Interviewer: What is the target, and where does the binder meet it?

Designer: It is pyridoxal phosphate homeostasis protein from Chloroflexota. A 72-residue minibinder is modelled against a site formed mostly by loops and helices. All structures and binding effects here are computed, not measured.

Interviewer: The target sequence is: MIELSFSEKVALIEENLATIKTRMVKSAEKGGREAKDIKLVAVTKLLPLETIKAGIAAGLRDFGENYPEQAYEKIRALAGDEKLTWHMIGHIQSRKTRTVCSYFDWVHAVDRLKIARYLDRYCAEINRIMPILIEVNVSGEESKHGWNAWDENSWPDLVAQFKEISLFPHIKIHGLMSMPPFFDDPEKTRPFYQRLGRLQQFLKDQLPEISWDELSIGTSFDYEVAIEEGATIIRLGTTIFGARP

The starting binder is: ETEAEIMKKVVKHYPADDDAPDADLTPIERARRYLEDMERRHGPGARRADPDNWQEYLIAQEALRELEAEEQ

The predicted pose of the binder on its target:
């Protein structure tokens, strides 16, 4: 197999992004919105630095990473060139929160009170405020992370906990994130995204002092459905960078 | 730096759970546990994973093969 040159990698990424943006426009129109209001986060977990540089050359500025213990090397190596935004989108071990606070600009994966507390504590130490999303489980899969949100009768139980998180001075809630089950047919994800939209409205009603505007949902095969159902942030990896051969 | 080399850095800190007991696991044992947990979440061979997580599983398998070859 012939390895792509840097310029060939850039061209491939540009071609993939053009296709993605066309589909984002179409999906946003179906949802009564404009594609410019939807942020594309390029998922770069496990990618080598040169591939990320090709993404930057192709115009990408928002990157999502899962493993802070590995990602910080890439973030440091790319500091000071373009203004880049680094999103923590993977499950956070409490012992890694200091690294997350030091290197990331956004955290999508706040899935329990303990992590919110640690983020607040360590962000205080470095005098910053971390924008966060609350990760919720809308499907009921026991193997998935996030606050229990699949049973709508249990939603009032969340209000006190999210209010508590909102009072931490060094983190700021901006909305929700979710990872529903993967399906070959992306239409099967639609009911879960619709449930998330109902939860978003419930939280806006119950906790109007908190921002619930962001919905970080939609990945490689279901982002069009997610956009139709209200996604404001989509997270794409292989659709941008190509599949592993 | 290959994706497998990057994955080896990731698995040094496995298990991922805060409440996991301290253990003297070798890199091979950590890589195997990582793959086992992916299969618990996504079924055997990670067959139910979305494409991005399935690619991650494949990279972890390559990392395991490289670690095993290093012991030879």

First, binder replacement D50→P: gain, loss, or wash?

Designer: A large predicted loss. D50 sits in the loop just before helix 3, against target F182. With proline, no reliable bound arrangement emerges. Aspartate can cap the start of a helix by accepting backbone hydrogen bonds, so losing that support may be the cause.

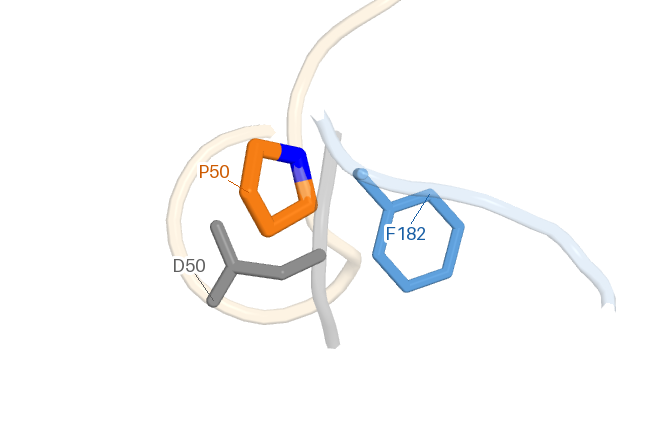
D50→P near target F182, with the old side chain gray, the new one orange and target residues blue. The close-ups each come from a single predicted structure, whose polar contacts are dashed; the text counts only contacts that most of the models share.

Interviewer: What does Y34→F do to binding?

Designer: It strengthens predicted binding. On helix 2, Y34 hydrogen-bonds to target Y67. Phenylalanine lacks the hydroxyl and rests against Y67 instead, suggesting that a nonpolar ring contact suits this spot better. Although binder H13 loses contact with target K96, this variant becomes the running best.

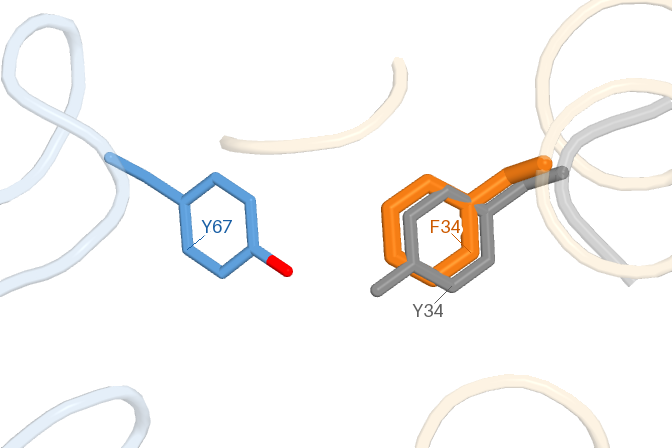
Y34→F beside target Y67.

Interviewer: True or false: F34→S makes it a weaker binder.

Designer: True, it is predicted to be far weaker. Small, polar serine removes the ring that lies against target Y67, and the binder's placement becomes uncertain. The position probably needs that bulk, and F34 stays.

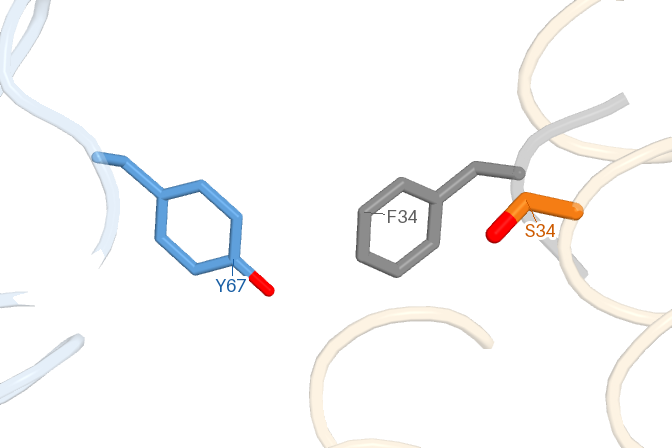
F34→S near target Y67, with the variant laid onto the earlier pose.

Interviewer: Does D17→S weaken or strengthen the grip?

Designer: Neither, the modelled grip is essentially unchanged. Either residue in this binder loop only grazes target R95. Elsewhere, binder P15 gains contact with target Q93, while binder N53 loses its hydrogen bond to target K45, perhaps an even trade. D17 is kept.

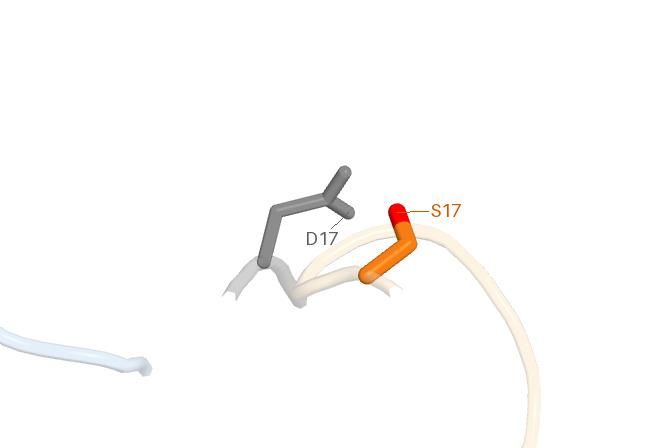
D17→S, with no target residue close enough to draw.

Interviewer: A quick check on E1→Y: gain, loss, or wash?

Designer: A predicted loss. The binder's first residue hardly reaches target P48, whether it is glutamate or tyrosine, so the contacts don't explain the drop. E1 stays.

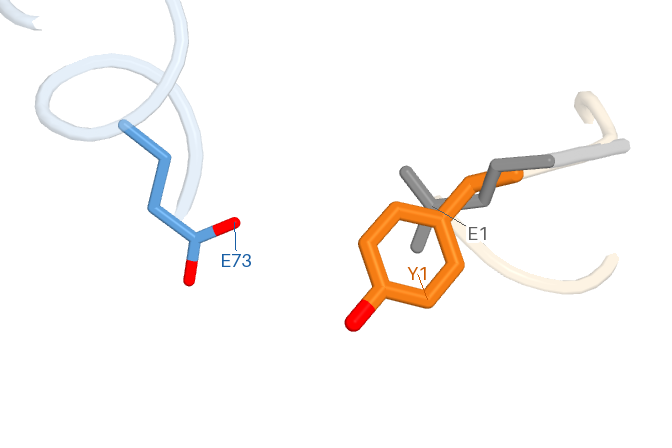
E1→Y with target E73.

Interviewer: How does L58→D affect binding?

Designer: It greatly weakens computed binding. L58 only brushes target R244, yet the variant has no dependable placement. Aspartate favors helices much less than leucine does, so it may unsettle helix 3, whose neighboring residues contact the target.

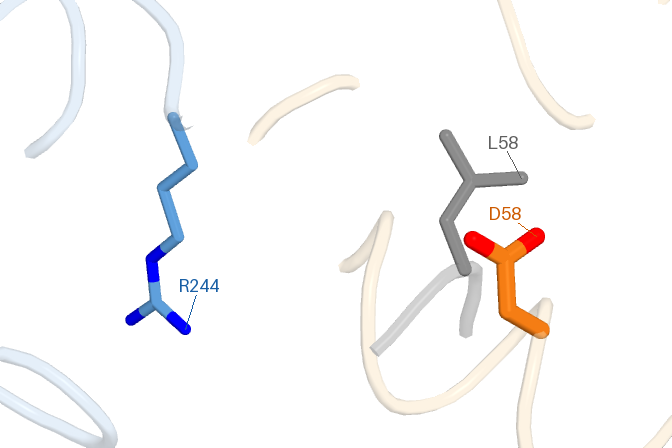
L58→D near target R244.

Interviewer: True or false: D52→F weakens binding.

Designer: True, and by a wide margin in the prediction. D52, early in helix 3, hydrogen-bonds to target S220 and T238, including the T238 backbone. With phenylalanine, no convincing complex forms. Its side chain cannot make those bonds and is probably too bulky for this polar spot.

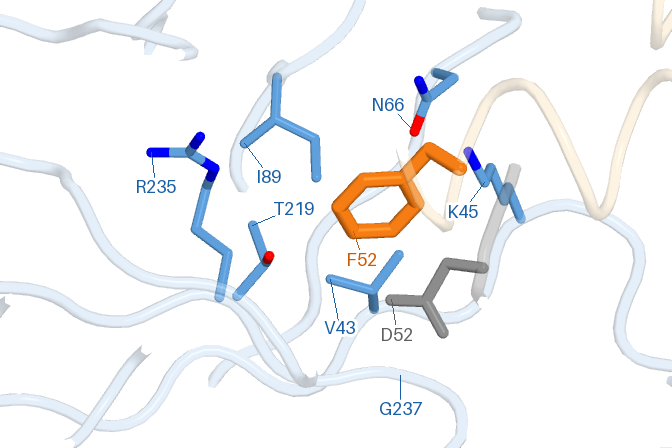
D52→F laid onto the earlier pose, among target residues including K45, T219, R235 and G237.

Interviewer: Would D18→N loosen or tighten the hold?

Designer: Neither, the predicted hold is about the same. Loop residue D18 hydrogen-bonds to target S94 and forms salt bridges with target R112 and K114. Neutral asparagine gives these up and leans on target R95. Those bonds may bring little net benefit, perhaps because water competes for them. The running best keeps D18.

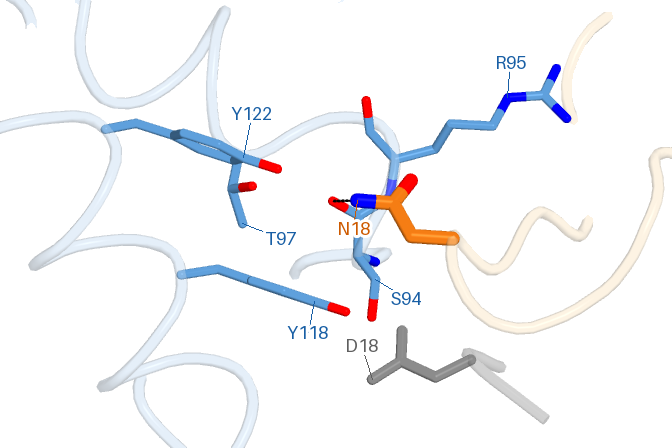
D18→N near target S94, R95 and T97, with the old binder laid onto the new pose.

Interviewer: And D50→V: gain, loss, or wash?

Designer: A large computed loss. Where aspartate rests against target F182, valine leaves the binding arrangement unresolved. Like proline, it has no side-chain oxygen to cap helix 3, which could explain both results.

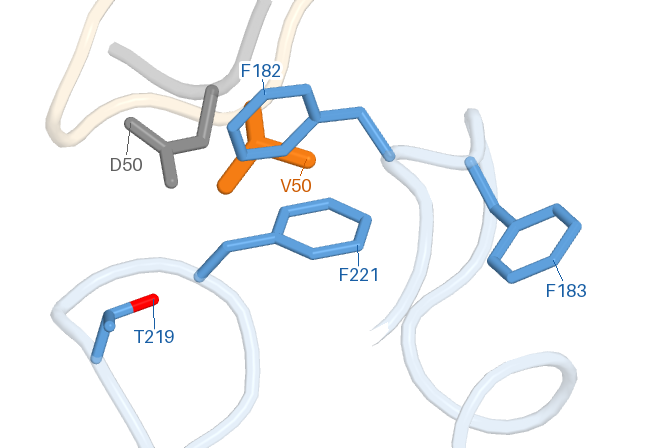
D50→V with target F182, F183, T219 and F221.

Interviewer: What does D50→I do to binding?

Designer: It sharply weakens predicted binding. Isoleucine might seem a natural partner for the ring of target F182, but the binder can no longer be placed with confidence. Aspartate's polarity or shape seems to matter more than added nonpolar surface.

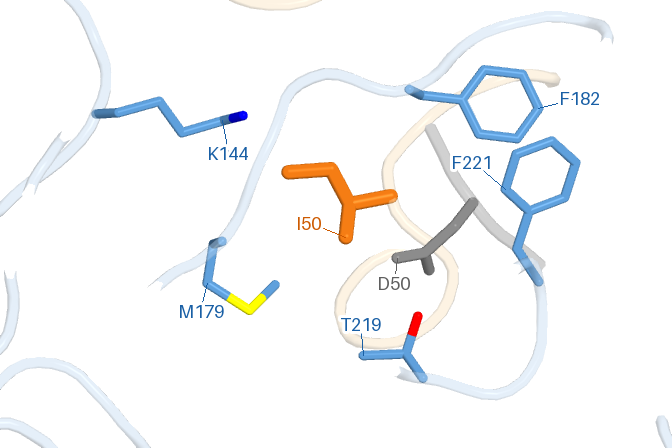
D50→I laid onto the earlier pose, near target residues including M179, F182 and F221.

Interviewer: True or false: M7→F gives a weaker binder.

Designer: False, it is predicted to be stronger. Both side chains on helix 1 sit against target L46, and the flat, rigid ring may cover that leucine better than flexible methionine does. Binder P51 also gains contact with target S220. The running best now carries F7 and F34.

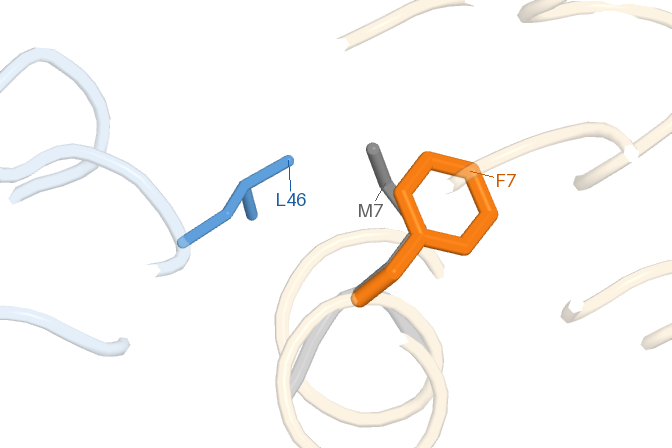
M7→F beside target L46.

Interviewer: Does M38→F weaken or strengthen the grip?

Designer: Neither, the computed grip holds steady. This helix 2 position makes no lasting target contact with either side chain, so the ring apparently finds no partner. M38 stays.

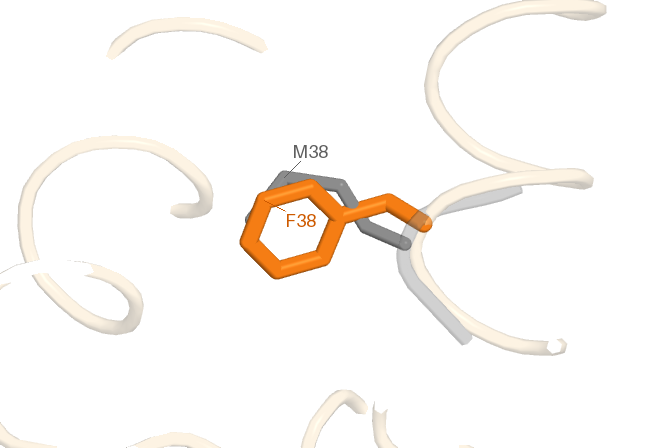
M38→F, with no target residue near enough to show.

Interviewer: Is A16→P a gain, a loss, or a wash?

Designer: A predicted wash. Alanine and proline both touch target Q93 from this loop. Binder D19 loses a salt bridge to target K114 at little apparent cost, and the replacement is not carried forward.

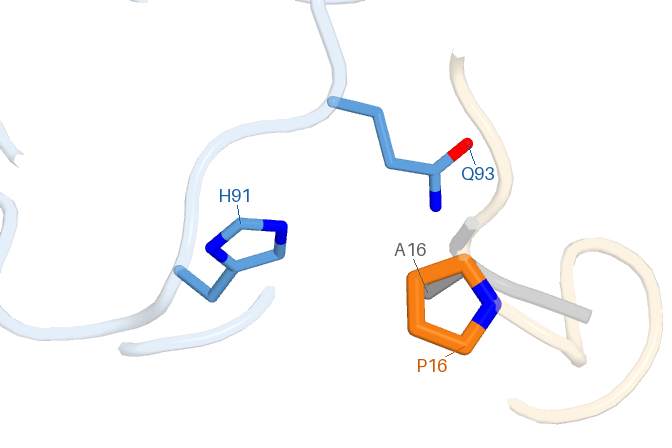
A16→P near target H91 and Q93.

Interviewer: What happens to binding with K9→Q?

Designer: Nothing notable in the prediction. On helix 1, glutamine preserves lysine's contact with target Q70 but, lacking a charge, drops the salt bridge to target E73. That bridge appears dispensable, though K9 is retained.

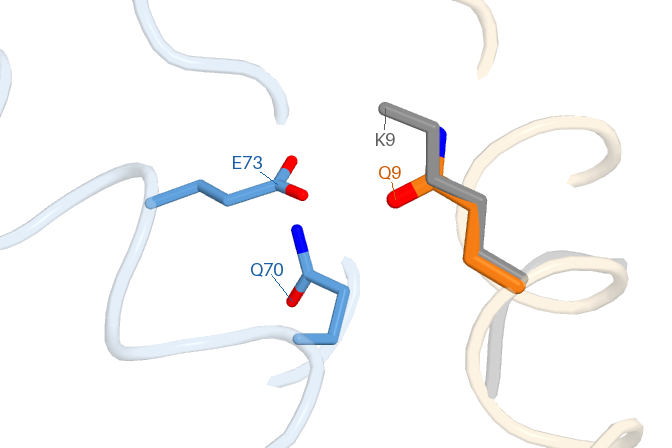
K9→Q with target Q70 and E73.

Interviewer: True or false: E36→A makes binding weaker.

Designer: False; modelled binding barely shifts. Neither glutamate nor alanine steadily contacts the target from this helix 2 position, and both suit a helix, which probably explains the tolerance. The running best is unchanged.

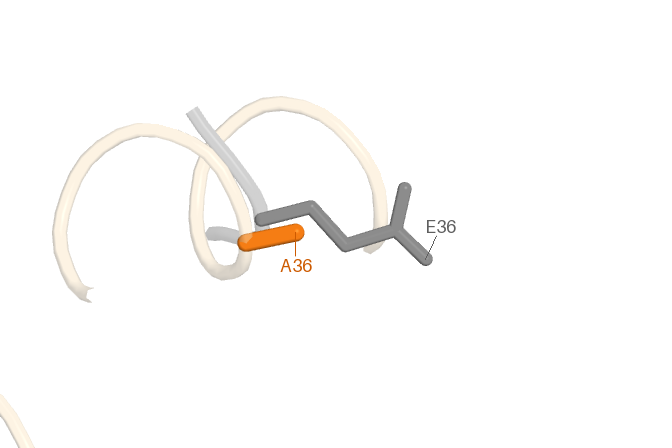
E36→A, with no target residue within drawing range.

Interviewer: Does E3→D weaken or strengthen the hold?

Designer: It weakens the predicted hold. Aspartate on helix 1 keeps the salt bridge to target R244 and also presses against that residue. However, binder K9, P51 and Q55 lose contact with target Q70, S220 and T238, respectively. The shorter side chain may shift the binder as it reaches for the arginine, and E3 stays.

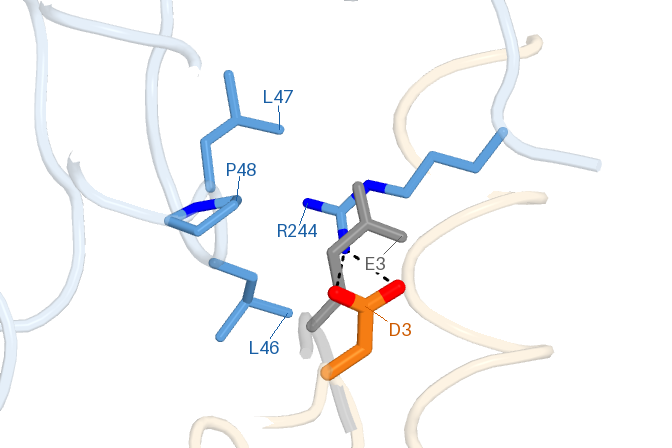
E3→D with target L46, L47, P48 and R244.

Interviewer: Take D50→I again, now with F7 present: gain, loss, or wash?

Designer: A predicted loss, though less severe than before. Isoleucine maintains the contact with target F182, but binder P51 loses its own. The hydrogen bond from binder N53 to target K45 also goes, as does the salt bridge from binder D19 to target K114. The changes at P51 and N53 fit a disturbed start to helix 3.

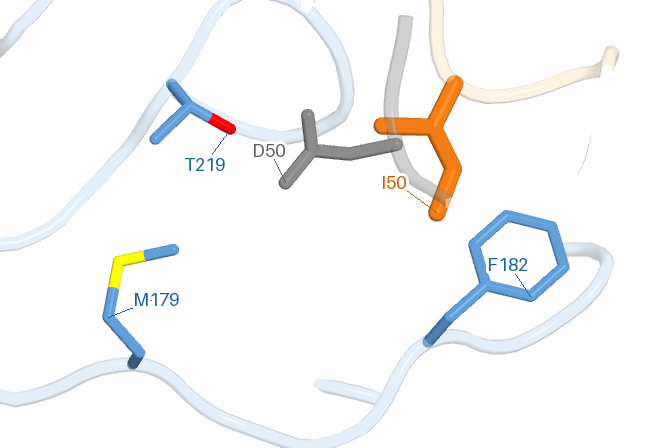
D50→I near target M179, F182 and T219.

Interviewer: What does A16→F do to binding?

Designer: It strengthens predicted binding. Alanine touches target Q93, whereas phenylalanine has no persistent target contact. Instead, binder Y14 now lies against target Y67 and Q93 and hydrogen-bonds to Q93, while binder K9 and H13 lose contact with target Q70 and E69, respectively. The benefit may be indirect, through a rearranged loop. F16 joins the running best.

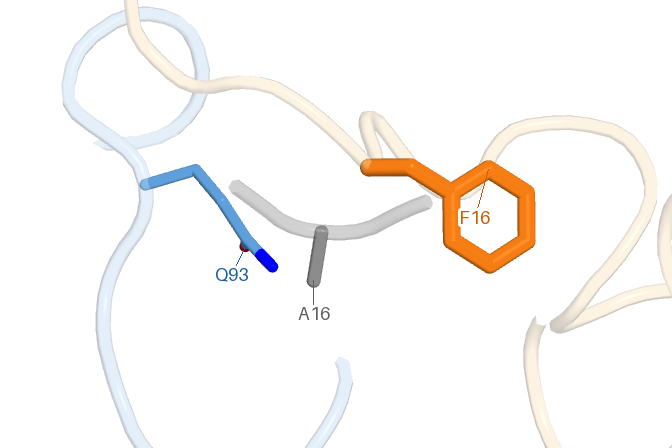
A16→F with target Q93.

Interviewer: Which design is best overall?

Designer: The one combining Y34→F, M7→F and A16→F. It is predicted to bind far better than the start, with a confidently modelled interface.

Its sequence is: ETEAEIFKKVVKHYPFDDDAPDADLTPIERARRFLEDMERRHGPGARRADPDNWQEYLIAQEALRELEAEEQ

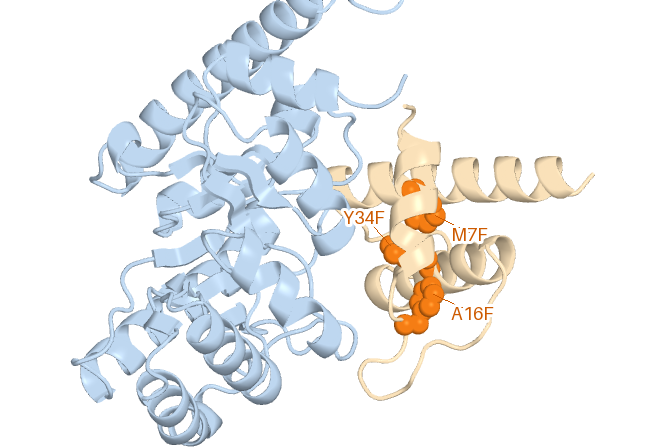
The whole final complex, with the target pale blue, the binder pale orange and the side chains changed by M7→F, A16→F and Y34→F as orange spheres.

Interviewer: So what does this target want from a binder?

Designer: The predictions favor nonpolar contact around target L46 and Y67, with phenylalanine at binder positions 7 and 34 alongside I6, V10 and I59. They also favor phenylalanine at 16, possibly because it helps binder Y14 reach the target.

On the polar side, they favor aspartate at binder position 50, leading into helix 3, and at 52, bonding to target S220 and T238. Glutamate is preferred to aspartate at position 3, facing target R244. Binder E56 and E62 pair with target K45 and R244, respectively, though no variant tests them.

They disfavor proline, valine or isoleucine at binder position 50, a bulky ring at 52, serine at 34, aspartate at 58 and tyrosine at 1. The replacements at 9, 17, 18, 36 and 38 make little predicted difference, even where salt bridges disappear, so a contact's presence alone is a poor guide to its worth.